# A nanobody against a Streptococcus sanguinis NTP pyrophosphohydrolase

The starting design is a 118-residue nanobody whose three binding loops, CDR1 to CDR3, rest against an NTP pyrophosphohydrolase from Streptococcus sanguinis.

Starting design: QVQLQESGGGLVQPGGSLRLSCAASGSISSIIVMGWYRQVPGKERELVATILTDGNTYFADSARGRFTISRGNAKNTVYLQMNNLKPEDTAVYYCWSLSLNPGAEETWGQGTQVTVSS

Target: MTVKLISHTLIEKEGKYLLIKRSKIKRGLPNVYPSYWDIPGGSVEENELPREAALREAMEEVNQKILIDKIIHEDSQFDASKDTVFTRLVYAGRITEQRDIILVP

Structure prediction before any mutation:
Amino acid sequence: MTVKLISHTLIEKEGKYLLIKRSKIKRGLPNVYPSYWDIPGGSVEENELPREAALREAMEEVNQKILIDKIIHEDSQFDASKDTVFTRLVYAGRITEQRDIILVP
Amino acid sequence: QVQLQESGGGLVQPGGSLRLSCAASGSISSIIVMGWYRQVPGKERELVATILTDGNTYFADSARGRFTISRGNAKNTVYLQMNNLKPEDTAVYYCWSLSLNPGAEETWGQGTQVTVSS
């Protein structure tokens, strides 16, 4: 059994939290303000620390340079098909530099 | 799933106070932030205040200094204490949460009316 880490950041700017749309399932919500998405994040890579992964994913997924504070949430789930426990580490973060926001799948 | 139930709205004179409560139920361990938005008819919902699981808070400029937000530990209840209320605070106040399950999911309450009038 393997344990893999996934780093996420809840990024706040002016009381809004940055969400991304990961995959096109179908819909389910009005197109005015989609209410269901995900927070930026992804797998911690080999030779990478969880906080480094959170920073990298923010740049890759939403083109943002962020400051990370502490972990605000952790959970784990077992995936029997991969014999793997996936553990999510969710950091609080804020934007440190004004950049164009790019939403990527 | 998360469900949110607000209470505490009502009619109050300018300068008065109200305390809003929001009780969360369901998959509450997945909640990472809760807060309050408000909406005046014909306008977009606007943030009032949020509180993260670590206790950090955020306030919109219109609320800062007059409102406080706190969390009840055992009940996953969030309180918005509104002091020195003004007519422009009149709105429907919505409890809001963001949870992870497994992606990000917003949940809204049904809203509670706050009316500030002489």
């Amino acid at each position: 059994m393997t344990v893999k880490l996934i780093s996420h950041t809840l990024i706040e700017k002016e009381g809004k939290y940055l969400l991304i749309k990961r995959s096109k399932i179908k819909r389910g919500l009005p197109n005015v303000y989609p209410s269901y998405w995900d927070i930026p994040g992804g797998s911690v890579e080999e030779n990478e620390l969880p906080r480094e992964a959170a920073l990298r994913e923010a740049m890759e997924e939403v083109n943002q340079k962020i400051l990370i504070d502490k972990i605000i949430h952790e959970d784990s789930q077992f995936d029997a098909s991969k014999d793997t426990v996936f553990t999510r580490l969710v950091y609080a973060g804020r934007i440190t530099e004004q950049r164009d926001i790019i939403l990527v799948p | 799933q998360v469900q949110l139930q607000e209470s505490g709205g009502g009619l109050v004179q300018p300068g008065g106070s109200l305390r809003l409560s929001c009780a969360a139920s369901g998959s509450i361990s997945s909640i990472i932030v809760m807060g309050w938005y408000r909406q005046v008819p014909g306008k977009e919902r606007e943030l009032v205040a949020t509180i993260l699981t670590d206790g950090n808070t955020y306030f919109a400029d219109s609320a800062r200094g007059r409102f406080t937000i706190s969390r009840g530990n055992a009940k996953n209840t969030v309180y918005l204490q509104m002091n020195n209320l003004k007519p422009e605070d009149t709105a429907v106040y919505y409890c809001w949460s963001l949870s992870l399950n497994p992606g990000a999911e917003e949940t809204w309450g049904q809203g509670t009316q706050v009316t500030v009038s002489s």

Numbering runs sequentially along each chain, without an antibody scheme. CDR1 lies over target L10, Y17 and H73, CDR2 reaches target K70 and I72, and CDR3 spans target W37 to I39 and R88. All structures and outcomes here are computer predictions, not measurements.

Substitutions are always in the binder. Each candidate is made from and compared with the template, the best design so far.

## CDR3 and the CDR2 edge

What do P102Y and A104M do in CDR3, where proline's backbone hydrogen-bonds to target R88 and alanine meets target W37 and D38? Predicted binding is much weaker. Methionine keeps alanine's contacts, while tyrosine loses the bond and only grazes target Y36. Neighboring binder residues take over bonding to R88, so contacts alone hardly explain the drop.

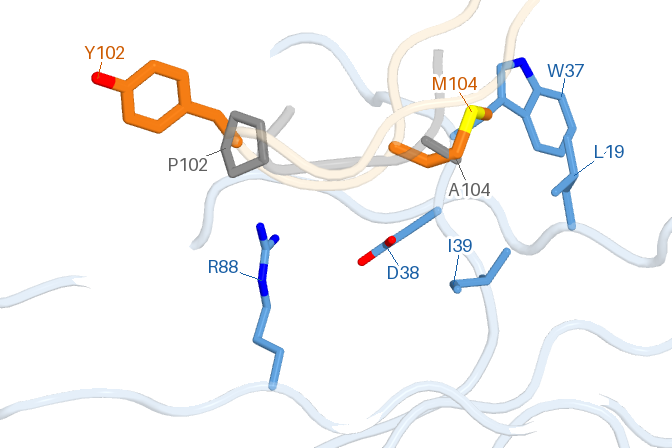
A104M and P102Y near target W37, D38 and R88, with old side chains gray, new ones orange and target residues blue. These views use one predicted model apiece and draw its polar contacts as dashes; the description keeps to bonds found in a majority of the models.

How do L52M and D54V fare in CDR2, where leucine touches target L10 and I72 and aspartate forms a salt bridge with target K70? Predicted binding is unchanged. Methionine shifts to target A92, and valine lies against K70 and I72. Removing a negative charge near target D69 may offset the lost bridge.

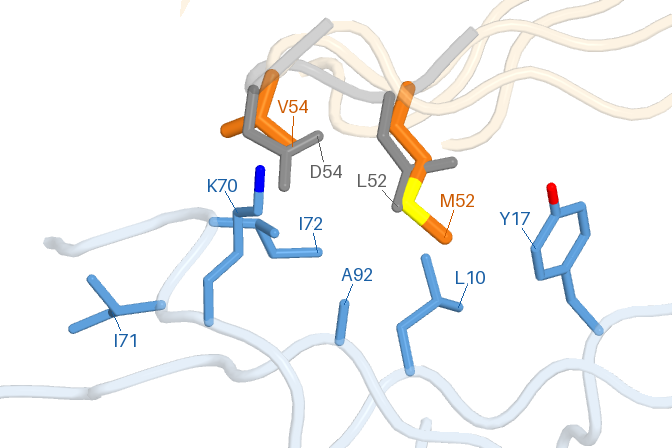
L52M and D54V near target L10, K70, I72 and A92.

What follows from N56T and W96F, when asparagine skims target D69 and K70 and tryptophan leans on target Y17? The prediction hardly moves. Threonine hydrogen-bonds to K70 and phenylalanine has no steady contact, so gain and loss may cancel.

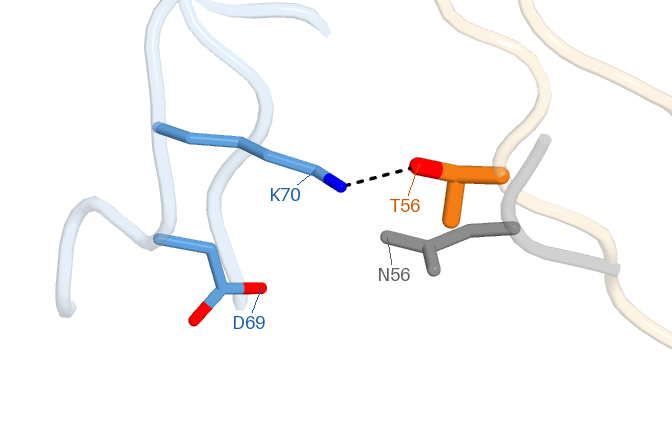
N56T beside target D69 and K70.

Does the interface take to V33F, replacing a CDR1 valine on target L10 and Y17, together with D54N beside target K70? This candidate is expected to be a far weaker binder. It has no reliable bound position, perhaps because the ring cannot fit valine's space.

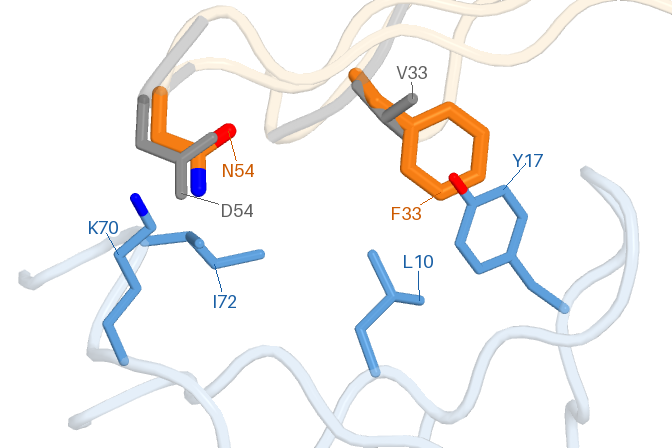
D54N and V33F near target L10, Y17, K70 and I72.

What of T53N and P102M, where threonine bonds to the backbone of target I72 and proline to target R88? Predicted binding is improved, and this becomes the template. Asparagine keeps its bond and also presses against I72, methionine reaches target K24, and binder N101 now bonds to R88. Either added side-chain contact could be responsible.

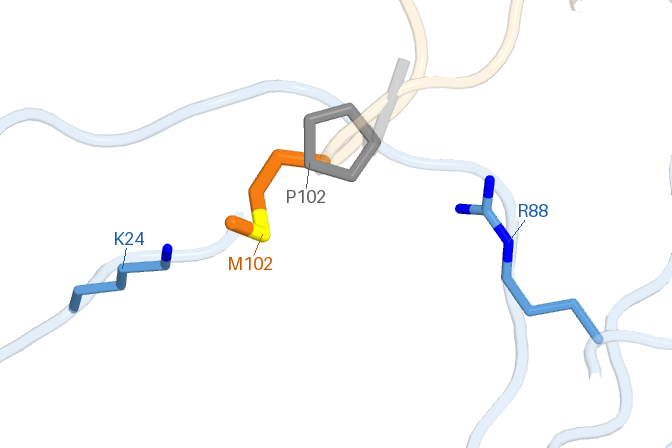
P102M with target K24 and R88.

How does the template respond to D54E, beside target K70 and I72, and L98Y, replacing a CDR3 leucine on target L19? Predicted binding is sharply reduced, and no dependable complex emerges. Tyrosine may be too bulky, or glutamate may approach target D69 too closely.

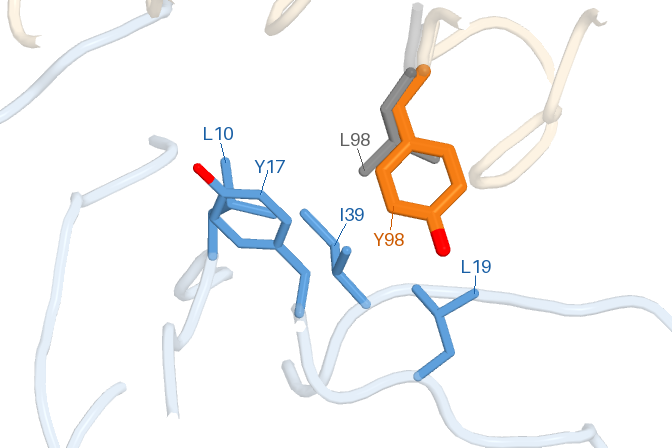
L98Y among target L10, Y17, L19 and I39.

What if those positions, facing the same target residues, receive D54Q and L98I? Predicted binding stays about level. Glutamine retains contact with target K70 and I72, while isoleucine brushes target L10, Y17 and L19. A neutral amide and a leucine-sized side chain appear tolerable.

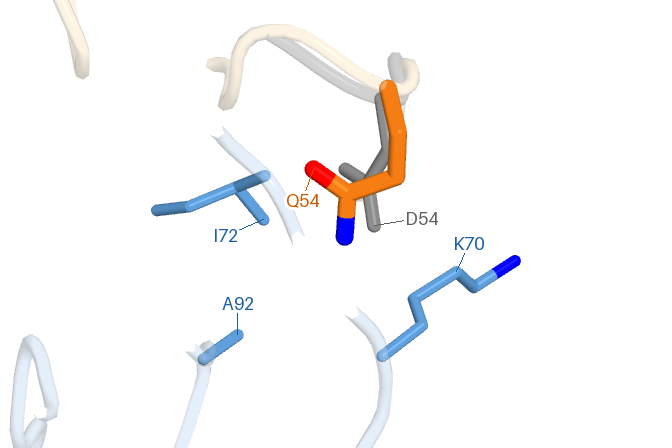
D54Q near target K70, I72 and A92.

## The CDR3 turn and its neighboring loops

What comes of M102F and G103L, when methionine touches target K24 and glycine hovers by target Y36, W37 and D38? Predicted binding is weaker. Yet phenylalanine reaches target Q77 and bonds through its backbone to target R88, and leucine meets target Y33, Y36 and D38. Glycine permits unusual backbone angles, so replacing it may strain the turn.

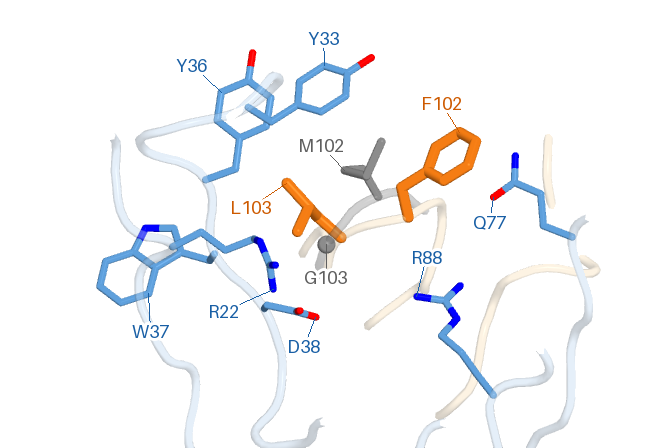
G103L and M102F near target Y33, Y36, D38, Q77 and R88.

Do S30R and N101L matter, given that CDR1's serine grazes target H73 and asparagine's backbone bonds to target R88? Predicted binding is essentially unchanged. Arginine forms a salt bridge with target D75 but nears positively charged R88, possibly cancelling the benefit. Leucine preserves the backbone bond, which needs no particular side chain.

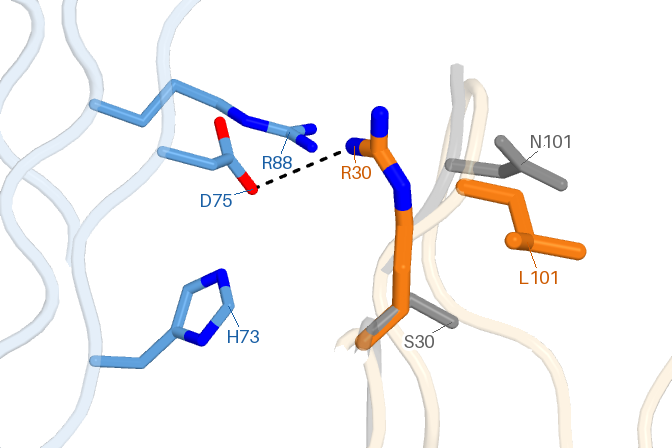
S30R and N101L near target H73, D75 and R88.

How about N53Y and N101Y, replacing asparagines that bond to target I72 and R88, respectively? The candidate is expected to be a weaker binder. The R88 bond survives, but binder Y53 loses its hydrogen bond and scarcely reaches I72, making it the likelier cause.

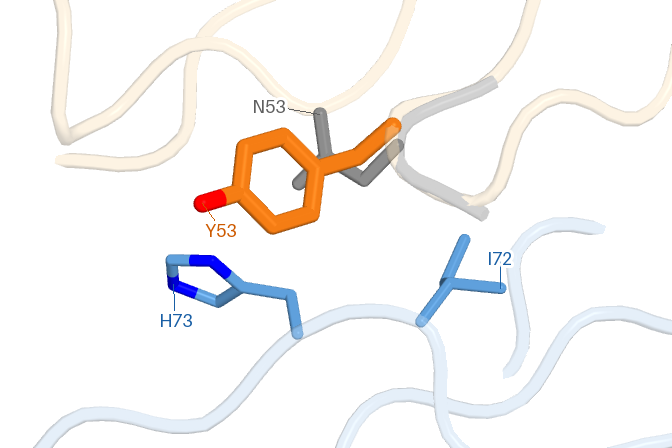
N53Y beside target I72 and H73.

What happens with S29Q and G103I, at residues lightly touching target H73 and target Y36 to D38? Predicted binding falls steeply. Glutamine remains peripheral and isoleucine settles against Y36. No lost contact accounts for this, but a branched residue may constrain the turn.

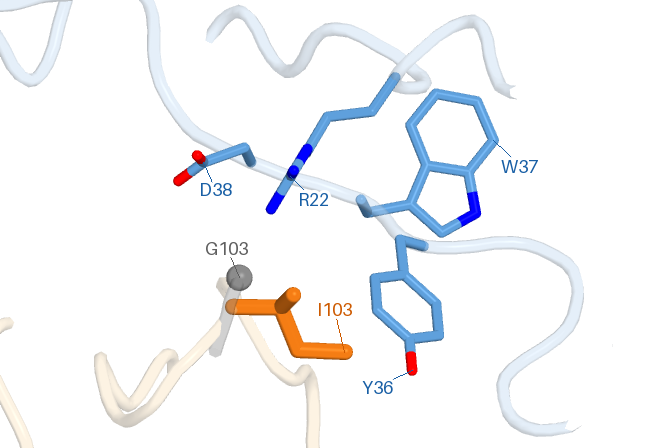
G103I near target R22, Y36, W37 and D38.

What is the effect of Y58D and L100D, where CDR2's tyrosine covers target E12 and G15 and CDR3's leucine contacts target I39? Predicted binding is far weaker, with no trustworthy placement. Both substitutions remove packing surface and bring negative charge toward acidic residues, target E12 and D38, which could repel it.

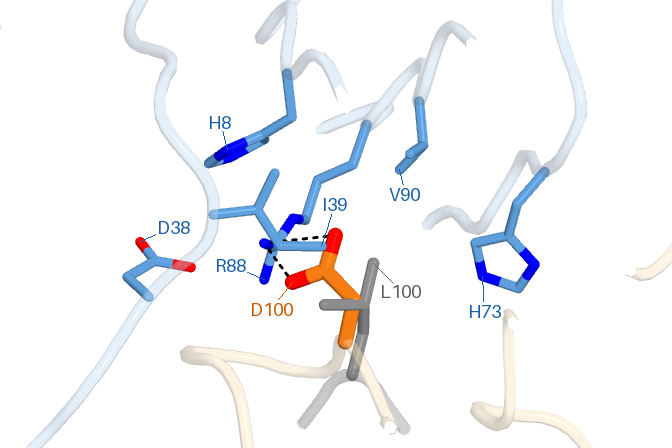
L100D near target H8, D38, I39 and R88.

## The surface around target L10 and I72

Where do V33L and G103M lead, with valine on target L10 and Y17 and glycine near target Y36? Predicted binding is greatly reduced. Methionine touches Y36 and leucine keeps only Y17. Binder I32 also loses L10 and binder W96 loses Y17, suggesting that the extra bulk displaces neighbors.

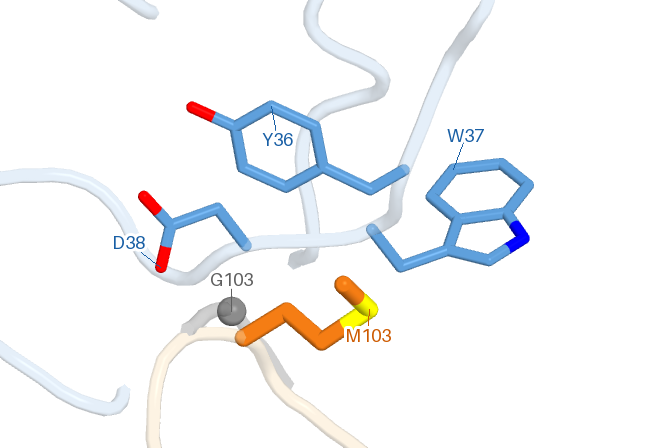
G103M beside target Y36, W37 and D38.

How do V33I and N53L compare, given valine's hold on target L10 and Y17 and asparagine's bond to target I72? A much weaker binder is expected. Binder positions 32 and 33 both lose L10, and leucine, whose side chain cannot hydrogen-bond, barely reaches I72. Either disruption could explain the decline.

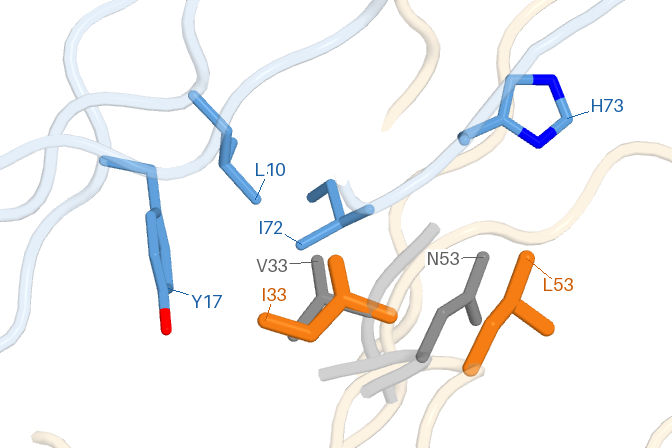
V33I and N53L near target L10, Y17, I72 and H73.

What results from I32Q and G103Y, where CDR1's isoleucine spans target L10 and H73 and glycine skirts target Y36? Predicted binding is reduced. Tyrosine meets Y36, while glutamine retains only H73. A polar side chain probably suits oily L10 poorly, though losing glycine may also cost.

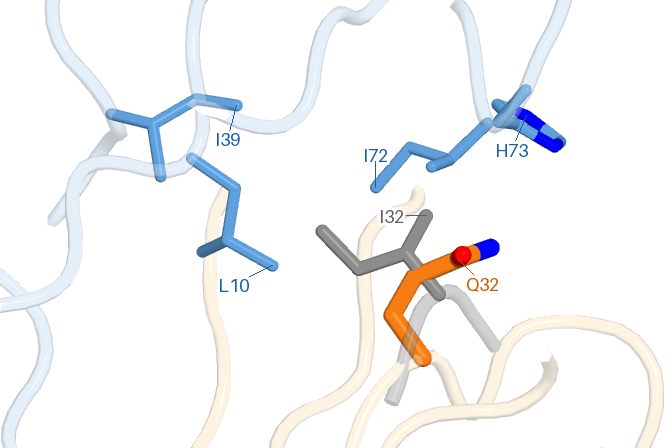
I32Q near target L10, I39, I72 and H73.

And I32D with D54Y, exchanging that isoleucine on target L10 and H73 and the aspartate on target K70 and I72? Predicted binding weakens. The new aspartate hydrogen-bonds to H73 and tyrosine rests on I72, but the nanobody shifts. Binder position 32 leaves L10 and binder N53 loses its I72 bond, losses that seem to outweigh the gain.

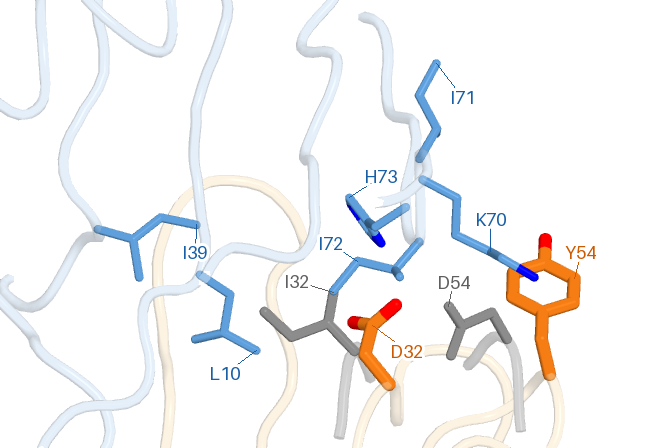
I32D and D54Y near target L10, K70, I72 and H73.

## The surface around target I39

What do I32L and A104I bring, with isoleucine on target L10 and H73 and alanine against target W37 and D38? Predicted binding is stronger, so both enter the template. Leucine preserves both contacts. Binder I104 keeps the backbone bond to W37 and adds target L19 and I39, plausibly filling nonpolar space that alanine leaves open.

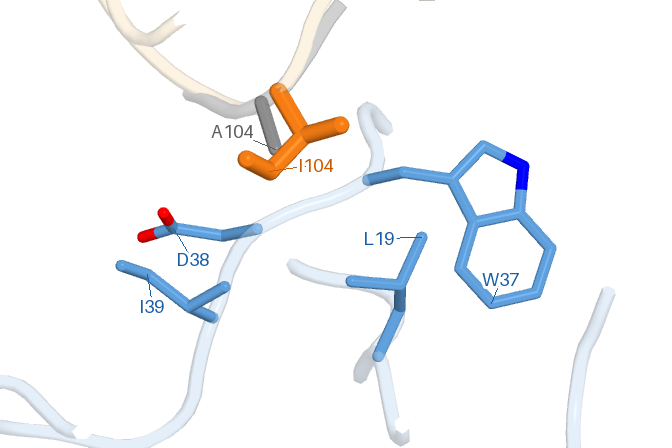
A104I among target L19, W37, D38 and I39.

How do D54V and L100F play out, with aspartate by target D69, K70 and I72 and leucine now on target I39 and R88? The candidate is expected to be a stronger binder and becomes the template. Phenylalanine adds target H8 and V90, valine touches I72, and binder N56 hydrogen-bonds to D69 and K70. The ring's broader coverage likely helps, though the substitutions cannot be separated.

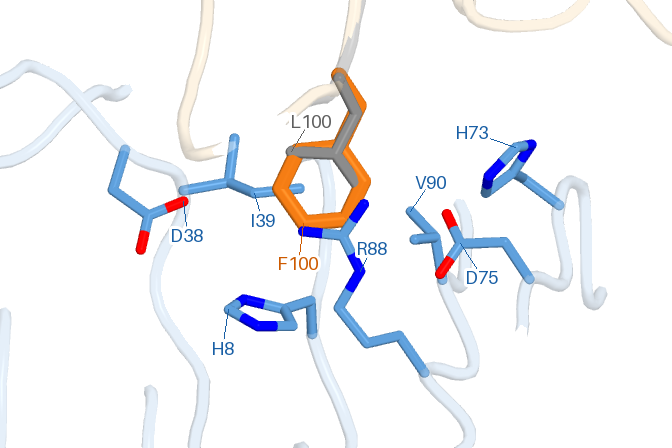
L100F among target H8, I39, R88 and V90.

## What the target asks of a binder

The best design carries I32L, T53N, D54V, L100F, P102M and A104I, and its predicted binding is far stronger than the start's.

Its sequence: QVQLQESGGGLVQPGGSLRLSCAASGSISSILVMGWYRQVPGKERELVATILNVGNTYFADSARGRFTISRGNAKNTVYLQMNNLKPEDTAVYYCWSLSFNMGIEETWGQGTQVTVSS

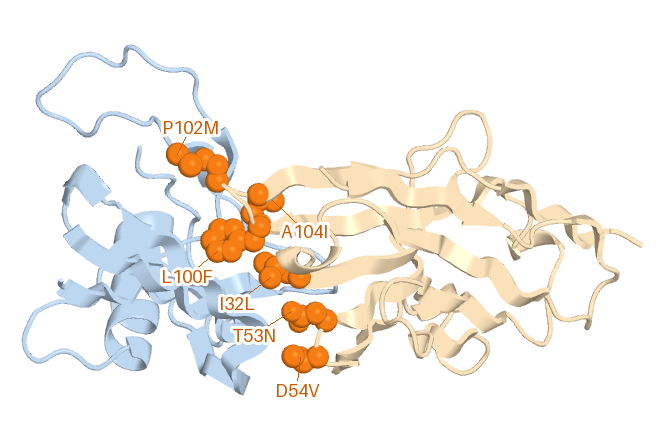
The final complex, with the target pale blue, the binder pale orange and side chains differing from the start as orange spheres.

The predictions favor well-fitted nonpolar side chains in the binder: leucine at 32 over target L10 and H73, phenylalanine at 100 against target H8, I39, R88 and V90, and isoleucine at 104 against target L19 and I39. Binder V33, W96 and L98 meet target Y17, and binder Y58 covers target E14 and G15.

Hydrogen bonds complete the interface, from binder N53 to the backbone of target I72, from binder N56 to target D69 and K70, and from the backbone of binder 101 and 104 to target R88 and W37. Binder position 54 needs no charge and accepts valine.

Since substitutions come in pairs, individual blame is uncertain. Still, the predictions argue against enlarging binder V33, replacing G103, exchanging N53 for leucine or tyrosine, or placing polar residues at 32 or aspartate at 58 and 100.